Student: One residue of this target catches my eye: a lysine in a glycine-rich loop, the kind that commonly cradles nucleotide phosphates. The target is the bifunctional adenosylcobalamin biosynthesis protein, and the starting binder is a small two-helix protein.

Target: MISRDLTFVLGGARSGKSVHAEHLANDSALPVTYIATARVADDAEFSARIAHHRERRPAHWALHEADVDLAGAVTQIDAPGHCILIDCLTLWLANLLCPPDGDGLPVDHYHTHFAAFEAALINARGKIIVVSNEIGLGVVPLGAETRLYVDELGRLNQRIAALSTQVTMMVAGLPLALKTAGGA
Starting binder: NSEEISLLAEEAEELYILIQIAEKEFRKSGSKKALRLIREYARQFDEAFDRMDKAEEEEEREERARQ

Predicted starting complex, target first:
């Protein structure tokens, strides 16, 4: 069994993290499925703006929308010789904890989603690129809900980084390698 | 250019997430600070999209001028 091909790209707003991840996916020369964790909401203005930005991805990439069941999406799509680009974990976590029209999942339920996603990454046969926004320092500490989100994002990012063979932090458009594959 | 548009999209996505977190805080606590942040983030969110739209229009004008 070959080793995991998992790349984790972190960065803040305007860091270039999505552009960098898209370049990595394109440079793989593999068929790519883009997993968007943002659902197009019923808000027509937001929907139109999201659709407009989707035109900037290569037209031949497949698009898969996953708001909650990220593990299922990975398992369904993953294959040898295929590349999955997930953008992003930060919004996925918001879907679990802070959905616009509900109270989110209780802790045992969203931890089940974390475990399932991690298992899907561990069992992956193809190439996977995961993007996360390093938002934690930018969250104003309003109270318990904001503290919970920041804490869970930090734990999730640590767990995904530990599973990853490459970890890159985007700083001011420049990639900083935090973890490199094979010691190379 | 398309890199600036991508950077603005990153900013808009972050603002959207911040809005969701602050809205949950407001629903649970009634915090006036959370409500003020929601309004400010919403303003910044709209501005980021306006800047993206303007950047795309400028890009399209430049493309047409080159043709």
């Amino acid at each position: 069994m070959i080793s995991r091909d998992l790349t984790f790209v972190l960065g803040g707003a305007r860091s270039g993290k999505s552009v960098h991840a898209e370049h990595l996916a394109n440079d793989s020369a593999l068929p790519v499925t883009y997993i968007a964790t943002a659902r197009v909401a019923d808000d027509a203005e937001f929907s139109a703006r999201i659709a407009h930005h989707r035109e900037r991805r290569p037209a031949h990439w497949a698009l898969h929308e996953a708001d909650v069941d990220l593990a299922g999406a990975v398992t369904q799509i993953d294959a040898p010789g295929h590349c999955i680009l997930i953008d992003c974990l930060t919004l996925w976590l918001a879907n679990l904890l802070c959905p616009p029209d509900g109270d989110g999942l209780p802790v045992d339920h969203y931890h089940t989603h974390f475990a399932a996603f991690e298992a899907a990454l561990i069992n992956a046969r193809g190439k996977i690129i995961v993007v996360s926004n390093e938002i934690g320092l930018g969250v104003v500490p309003l109270g318990a809900e904001t503290r919970l989100y920041v804490d869970e994002l930090g734990r999730l990012n640590q767990r995904i980084a530990a599973l990853s063979t490459q970890v890159t932090m985007m700083v001011a458009g420049l990639p900083l390698a935090l973890k490199t594959a094979g010691g190379a | 250019n398309s890199e600036e548009i991508s950077l603005l999209a990153e900013e808009a996505e972050e603002l959207y997430i911040l809005i969701q977190i602050a809205e949950k805080e407001f629903r649970k606590s009634g915090s006036k600070k959370a409500l003020r942040l929601i309004r400010e983030y919403a303003r910044q969110f709209d501005e980021a999209f306006d800047r993206m739209d303007k950047a795309e229009e400028e890009e399209e004008r430049e493309e047409r001028a080159r043709q």

Tutor: That lysine is Lys17. In the starting model, Glu10 on the binder's first helix forms a salt bridge with it and hydrogen-bonds to the backbone of target residues Arg14 through Ser18. The structures and the binding outcomes we discuss are all computed by a model, not measured, so whether any of these proteins really binds is unknown. The starting binder is our first template, and a mutant replaces it only if it is predicted to bind better.

Student: Take Ile5Ala+Glu11Lys+Glu56Leu. On the first helix, Ile5 lies against target Arg56 and Glu11 forms a salt bridge with target Arg14. On the second, Glu56 hydrogen-bonds to target His52 and pairs with target Arg56. For predicted binding, is this mutant an upgrade or a downgrade?

Tutor: Neither; it is predicted to be a sideways move, so the template stays. Ala5 makes a backbone hydrogen bond to target His53, Lys11 shifts to target Ala13, and Leu56 rests against target Arg56. Two charge pairings vanish, but Glu10 and Tyr16 of the binder gain contacts with target Arg14 and Ile50, which may compensate.

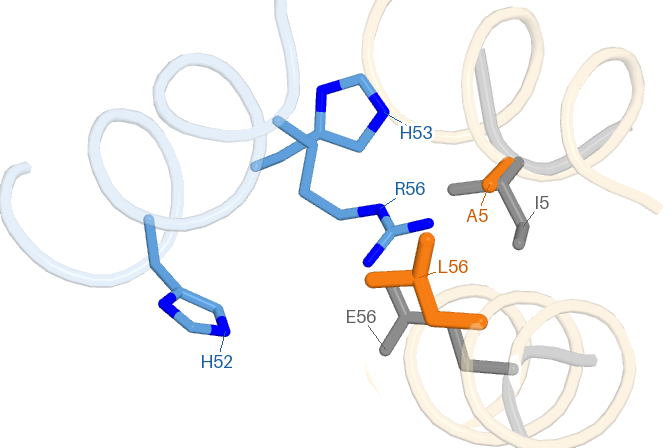
Ile5Ala and Glu56Leu beside target His52, His53 and Arg56, with the old side chains gray, the new ones orange and the target's residues blue. Each close-up shows one of several predicted models, with close polar atoms joined by dashes; a bond that most other predictions lack is treated as absent in the text.

Student: Next, Glu11Pro+Glu14Leu. Glu11 pairs with target Arg14, while Glu14, one turn along the first helix, hydrogen-bonds to target Asn133 and to the backbone of target Ala13. Rate its predicted effect: helps, hurts, or neutral?

Tutor: Hurts, and by a large margin in the prediction. The template is unchanged. The model finds no dependable placement for this mutant, so there are no new contacts to read. Proline tends to disrupt a helix, which is a likely contributor, but the two mutations can't be separated.

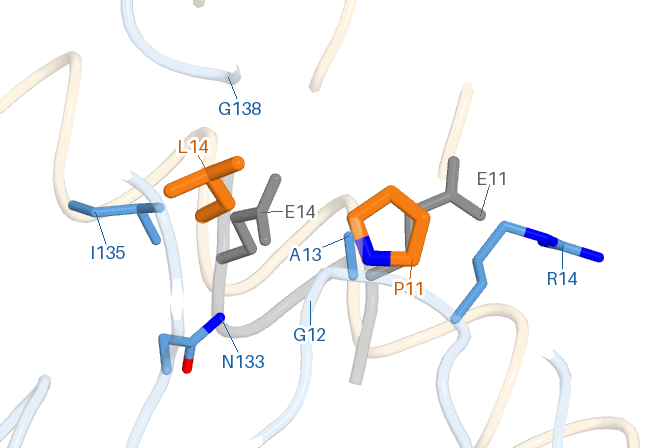
Glu14Leu and Glu11Pro beside target Gly12, Ala13, Arg14, Asn133, Ile135 and Gly138.

Student: Help me understand a gentler change at the same position: Glu11Gln+Glu59Ser. Glu11 still pairs with target Arg14, and Glu59, near the end of the second helix, forms a salt bridge with target Arg56. How well is this mutant predicted to recognise the target?

Tutor: Predicted recognition looks essentially the same, and the template stays. Gln11 still lies against target Arg14 without the charge pairing, and Ser59 has no lasting contact. Perhaps neither salt bridge contributes much, since other binder acids still face both arginines.

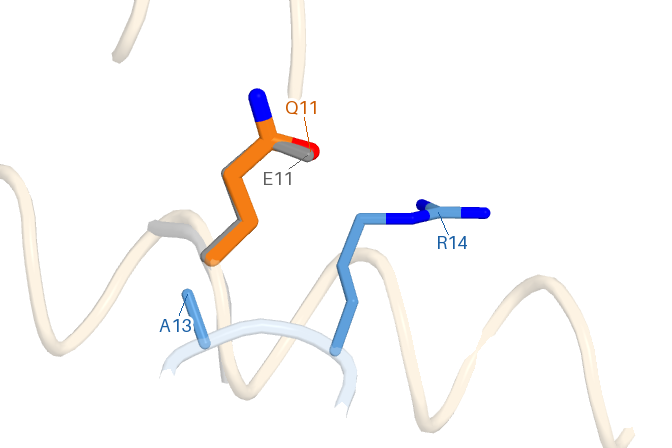
Glu11Gln beside target Ala13 and Arg14.

Student: Now Glu3Leu+Ala12Leu, both on the first helix, where neither original residue holds a steady contact with the target. Does this mutant sacrifice predicted binding strength?

Tutor: No, predicted strength improves, and this mutant becomes the template. Yet the new side chains do little directly: Leu3 grazes target Val19 and Leu12 grazes target Ile50. Elsewhere, Glu10 gains contact with target Arg14 and Lys24 with target Asp103, while Glu25 loses a hydrogen bond to the backbone of target Ala144. These contacts don't fully explain the gain.

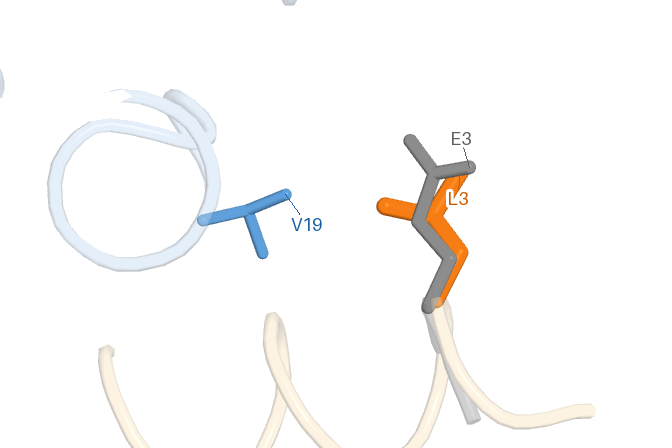
Glu3Leu beside target Val19.

Student: I'm tempted to drop Leu7Met+Glu13Pro+Ala34Glu from the panel. Leu7 lies against target Arg14, Glu13 sits uncomfortably near the like-charged target Asp87, and Ala34 on the second helix only brushes target Leu142. Would I miss a better predicted binder?

Tutor: No, drop it; predicted binding falls sharply, and the template holds. The model can't place this mutant reliably. Putting proline in the middle of the contacting helix is a plausible cause, though the other two mutations may share the blame.

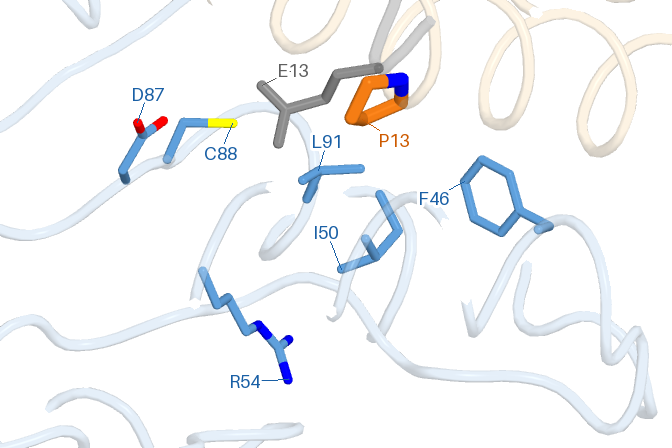
Glu13Pro beside target Phe46, Ile50, Arg54, Asp87, Cys88 and Leu91.

Student: What about Leu3Glu+Arg27Asn? It reverses one mutation in the template, and it also changes Arg27, which hydrogen-bonds to the backbone of target Pro99 and Gly102 from the far end of the first helix. Is it a predicted upgrade or downgrade?

Tutor: A downgrade, by the prediction, so the template stays. Neither Glu3 nor Asn27 keeps a steady contact with the target. Asparagine is shorter than arginine and probably can't reach the same loop, but the loss can't be assigned to either position alone.

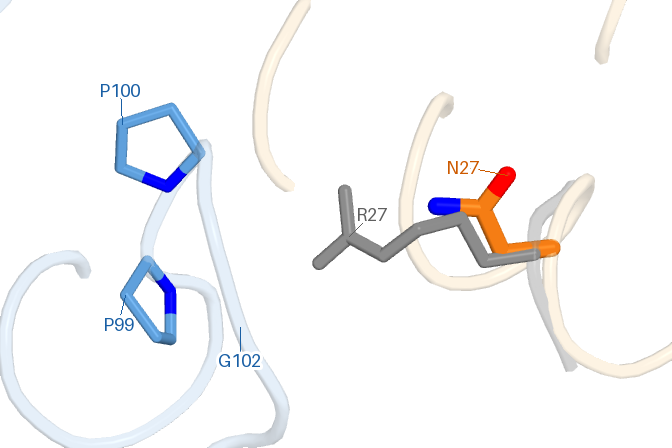
Arg27Asn beside target Pro99, Pro100 and Gly102.

Student: Then Glu4Asp+Glu10Gln+Glu25Val. Glu4 forms a salt bridge with target Arg14, and Glu10 is the partner of target Lys17. Glu25 lies along target Leu142 to Thr146 and hydrogen-bonds to the backbone there. Is the mutant predicted to help, hurt, or be neutral?

Tutor: It hurts, with a large predicted loss, and the template is kept. No trustworthy placement emerges, so the new contacts are unknown. Glutamine removes the negative charge facing target Lys17, which may matter, but three mutations arrive together.

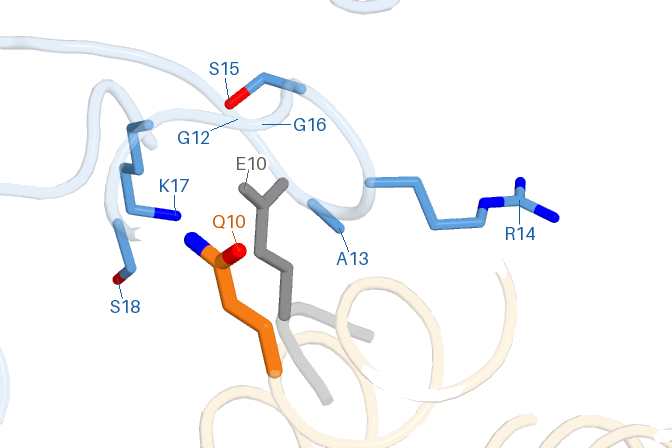
Glu10Gln beside target Gly12, Ala13, Arg14, Ser15, Gly16, Lys17 and Ser18.

Student: Could you help me with Glu23Arg+Ala42Ser? Glu23 is on the first helix and Ala42 on the second, and neither has a steady target contact. What happens to predicted recognition?

Tutor: Predicted recognition improves, and this mutant is the new template. Arg23 forms a salt bridge with target Asp43, and Ser42 lightly touches target Phe46, while binder Met52 loses its contact with target His53. The new pairing of opposite charges is the likeliest reason, though Ala42Ser came with it.

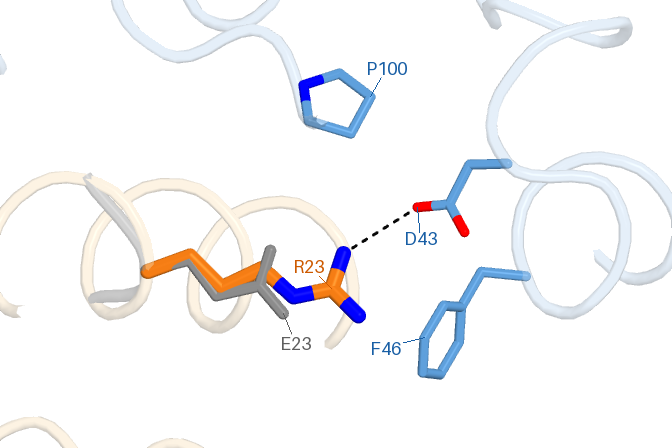
Glu23Arg beside target Asp43, Phe46 and Pro100.

Student: Consider Leu37Phe+Phe49Gln, both on the second helix. Leu37 lies against target Val140 and Leu142, and Phe49 against target Arg49. Does this mutant sacrifice predicted strength?

Tutor: No, predicted strength is preserved, without a gain, so the template stays. Phe37 and Gln49 touch the same target residues as their predecessors. Around them, hydrogen bonds from binder Ser2 to target Arg56 and from binder Glu56 to target His52 disappear, while Ile17 and Met52 pick up target Ala94 and His53. The gains and losses may roughly cancel.

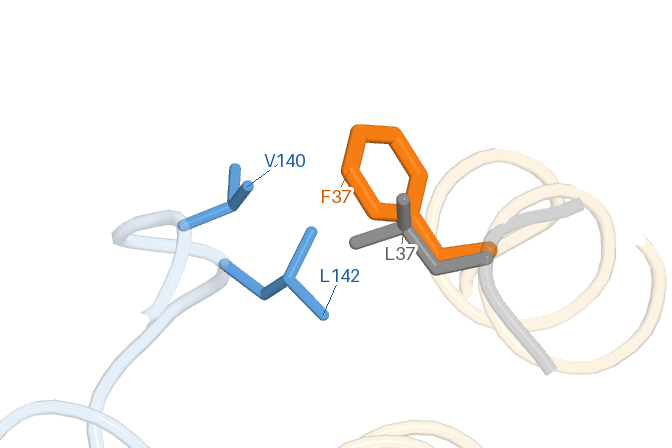
Leu37Phe beside target Val140 and Leu142.

Student: I might leave out Glu10Gln+Glu11Met+Arg27Val. Glu10 faces target Lys17, Glu11 pairs with target Arg14, and Arg27 hydrogen-bonds to the backbone of target Pro99 and Gly102. Would that mean missing a better predicted binder?

Tutor: No, leave it out; predicted binding drops steeply, and the template remains. Again the model settles on no reliable placement. All three replacements are uncharged, so lost charge complementarity is a reasonable suspect, but the trial can't say which position matters most.

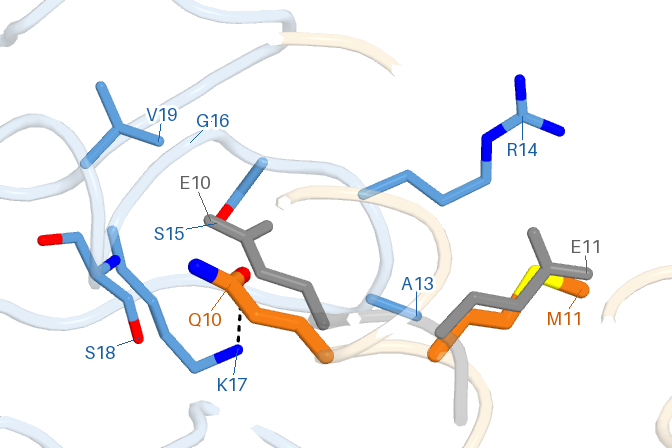
Glu10Gln and Glu11Met beside target Ala13, Arg14, Ser15, Gly16, Lys17, Ser18 and Val19.

Student: Now Lys24Asn+Glu25Tyr, neighbours on the first helix. Lys24 forms a salt bridge with target Glu145 and hydrogen-bonds to the backbone of target Leu97 and Asp103. Glu25 hydrogen-bonds to the backbone of target Glu145 and Thr146. Is this a predicted upgrade or downgrade?

Tutor: A steep downgrade in the prediction, so the template stays. Here the mutant is placed: Asn24 touches target Cys98 and hydrogen-bonds to the backbone of target Pro99 and Gly102, while Tyr25 rests on target Leu142 and Glu145. Asparagine has no charge to pair with target Glu145, and that probably contributes, along with the backbone bonds lost at position 25.

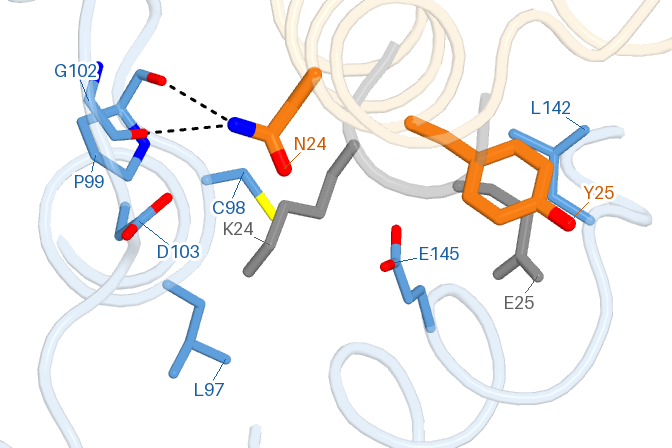
Lys24Asn and Glu25Tyr beside target Leu97, Cys98, Pro99, Gly102, Asp103, Leu142 and Glu145.

Student: How about reversing charges with Glu10Arg+Glu25Lys? Glu10 pairs with target Lys17, and Glu25 hydrogen-bonds to the backbone of target Glu145 and Thr146. Is it predicted to help, hurt, or do neither?

Tutor: It hurts, by a large predicted margin, and the template is unchanged. There is no dependable placement to interpret. Arginine at position 10 would put positive charge near target Arg14 and Lys17, so repulsion is a likely factor, though Glu25Lys may matter too.

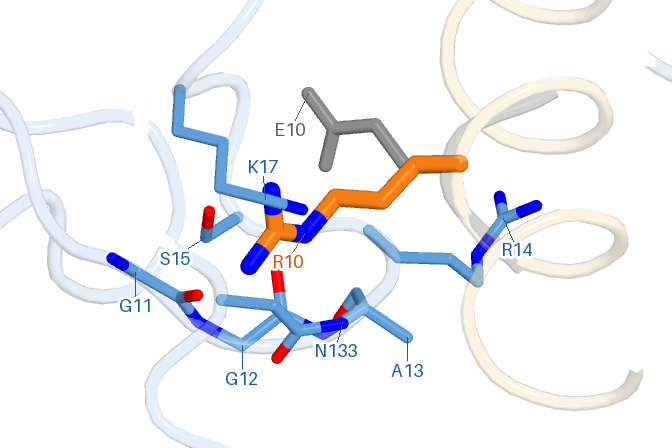
Glu10Arg, laid onto the earlier design's pose, beside target Gly11, Gly12, Ala13, Arg14, Ser15, Lys17 and Asn133.

Student: Help me read Lys28Gln+Phe45Tyr. Lys28, at the end of the first helix, forms a salt bridge with target Asp103 and lies against target Glu145. Phe45, on the second, touches target Phe46, Arg49 and Ile50. What becomes of predicted recognition?

Tutor: It looks essentially the same in the prediction, so the template stays. Gln28 still lies against target Glu145, and Tyr45 keeps target Phe46 but not Arg49 or Ile50. The salt bridge from binder Arg23 to target Asp43 is also lost. The contacts don't show why these losses cost so little.

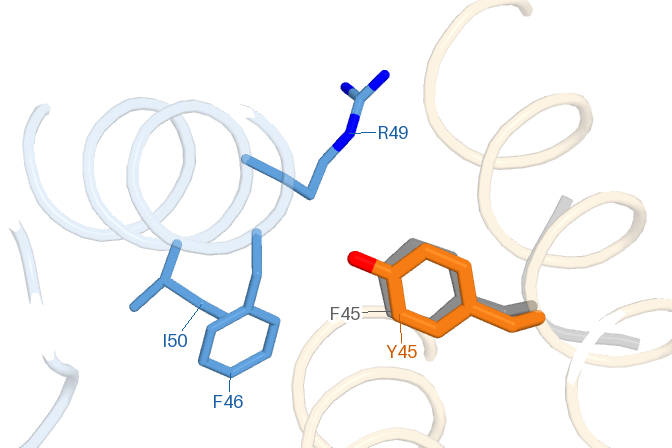
Phe45Tyr beside target Phe46, Arg49 and Ile50.

Student: Next is Ala9Gly+Gln20Met+Phe49Trp. On the first helix, Ala9 touches target His53, and Gln20 hydrogen-bonds to target Asp43 and lies against target Pro100. On the second, Phe49 sits against target Arg49. Does this mutant sacrifice predicted strength?

Tutor: No, predicted strength improves, and this mutant becomes the template. Met20 now reaches target Leu91, Ala94 and Cys98, and Trp49 covers target His52 as well as Arg49. Gly9 only skims target His53. Nonpolar methionine suits that largely nonpolar patch, a likely source of the gain, but the three mutations aren't separated.

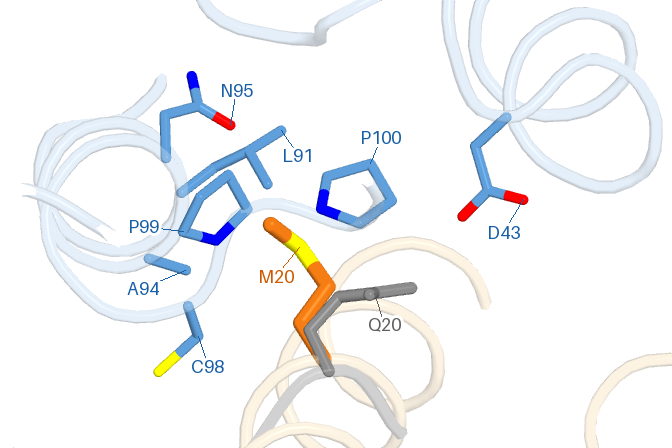
Gln20Met beside target Asp43, Leu91, Ala94, Asn95, Cys98, Pro99 and Pro100.

Student: Should I skip Ile5Val+Glu14Leu? Ile5 lies against target Arg56, and Glu14 hydrogen-bonds to target Asn133 and to the backbone of target Ala13. Would I lose a better predicted binder?

Tutor: No, skip it; predicted binding declines, and the template stays. Val5 still touches target Arg56, but Leu14 keeps only target Ala13. Leucine's side chain can't form hydrogen bonds, so the loss at position 14 is the likelier reason.

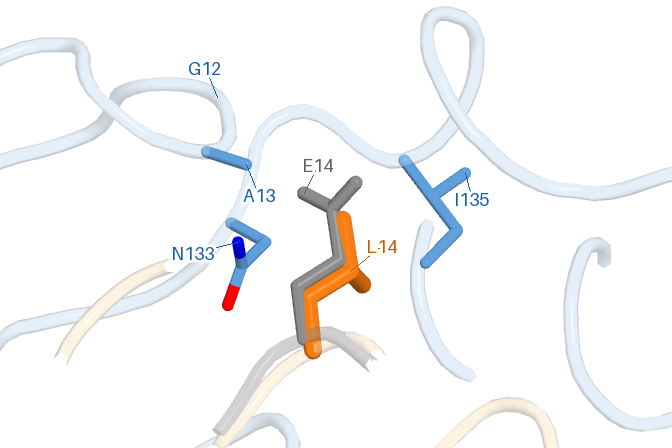
Glu14Leu beside target Gly12, Ala13, Asn133 and Ile135.

Student: Then Glu11Tyr+Phe45Leu. Glu11 pairs with target Arg14, and Phe45 covers target Phe46, Arg49 and Ile50. Is it a predicted upgrade or downgrade?

Tutor: A downgrade in the prediction, so the template holds. Tyr11 rests on target Ala13 and Arg14, and Leu45 keeps only target Phe46. Binder Glu4 also loses its salt bridge with target Arg14. With both acidic partners of that arginine gone, weaker charge pairing may be part of the reason.

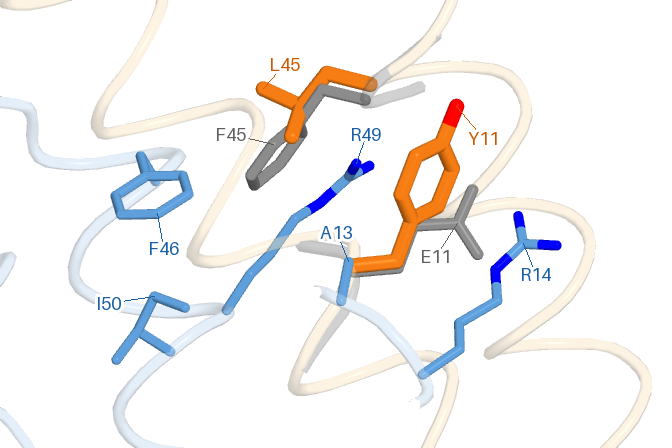
Glu11Tyr and Phe45Leu beside target Ala13, Arg14, Phe46, Arg49 and Ile50.

Student: Consider Arg23Tyr+Lys24Arg+Arg27Lys, all on the first helix. Arg23 pairs with target Asp43, Lys24 with target Glu145, and Arg27 hydrogen-bonds to the backbone of target Pro99 and Gly102. Is the mutant predicted to help, hurt, or stay neutral?

Tutor: It hurts in the prediction, and the template is kept. Arg24 retains the salt bridge and the backbone hydrogen bonds but no longer rests on target Asp103, and Lys27 keeps both of its bonds. Tyr23 moves to target Pro100. Tyrosine carries no positive charge to pair with target Asp43, which probably accounts for some of the decline.

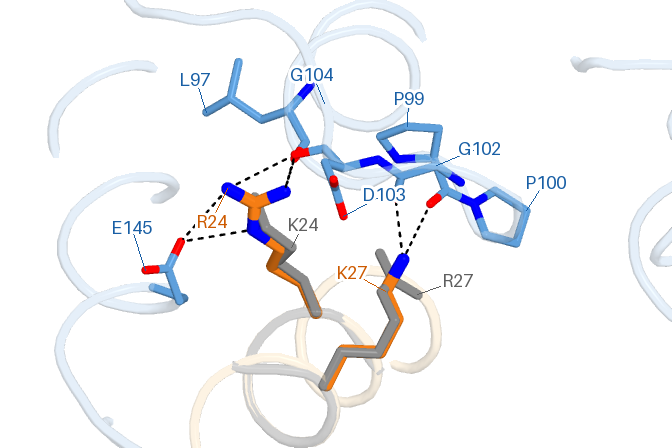
Lys24Arg and Arg27Lys beside target Leu97, Pro99, Pro100, Gly102, Asp103, Gly104 and Glu145.

Student: Help me with Ile17Lys+Leu18Ile+Ala22Tyr. On the first helix, Ile17 lies against target Thr90, Leu91 and Ile135, Leu18 against target Val139, and Ala22 just brushes target Leu142. How does predicted recognition fare?

Tutor: It suffers badly in the prediction, so the template stays. The binder's new Lys17 touches target Thr90, Leu91 and Leu137, and Ile18 also moves to target Leu137. Tyr22 gains target Val139, Leu142 and Thr146, plus a hydrogen bond to the backbone of target Val140. Meanwhile Glu4 loses its pairing with target Arg14. A charged lysine fits poorly among nonpolar neighbours, a plausible reason despite tyrosine's added contacts.

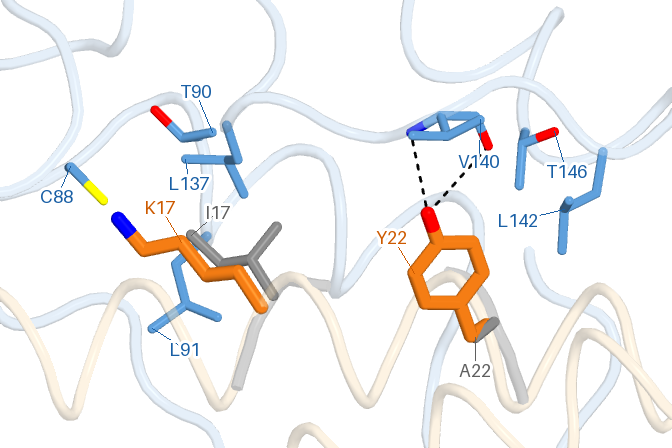
Ile17Lys and Ala22Tyr beside target Cys88, Thr90, Leu91, Leu137, Val140, Leu142 and Thr146.

Student: So which design is the overall best?

Tutor: The template set by Ala9Gly+Gln20Met+Phe49Trp. It also carries Glu3Leu, Ala12Leu, Glu23Arg and Ala42Ser, and it is predicted to bind far better than the starting binder.

Final binder: NSLEISLLGEELEELYILIMIARKEFRKSGSKKALRLIREYSRQFDEAWDRMDKAEEEEEREERARQ

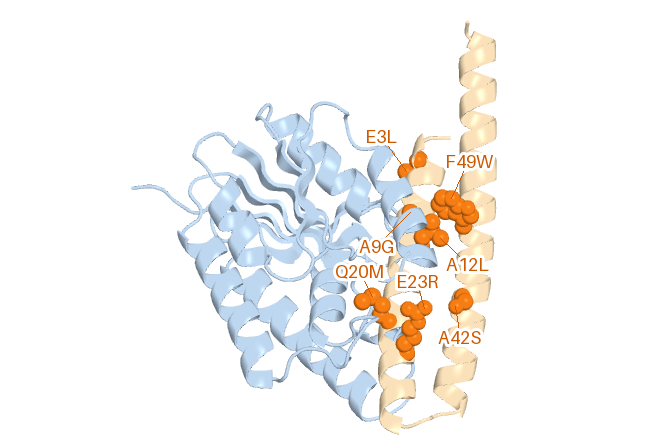
The whole final complex, with the target pale blue, the binder pale orange, and the side chains that differ from the start as orange spheres.

Student: What does this target want from a binder, then?

Tutor: The predictions favor a first helix that carries most of the interface. Near target Lys17 and Arg14 they favor acid: every mutant that replaced Glu10 fell sharply, and both that put leucine at Glu14 declined, though always alongside other mutations. Glu11 looks more forgiving, since lysine and glutamine there were neutral in combination.

Farther along, they favor a positive residue at 23 for target Asp43, Lys24 for target Glu145, Glu25 for the backbone beside it, and Arg27 for the loop at target Pro99 and Gly102. Every mutant altering 24, 25 or 27 lost ground, but none tested one alone. Between these polar anchors, nonpolar side chains suit the patch around target Leu91, as with Ile17 and Met20.

The second helix seems more tolerant. Leu37 and Phe45 supply nonpolar cover, and Trp49 adds an aromatic surface over target His52 and Arg49, yet Leu37Phe+Phe49Gln was neutral. Mutants that removed the acids at 56 or 59 also held steady.

What to avoid, on these predictions, is proline within the first helix, positive charge facing target Lys17, and a charged residue at position 17 of the binder. Each of those came with other mutations, so they are cautions, not proven rules.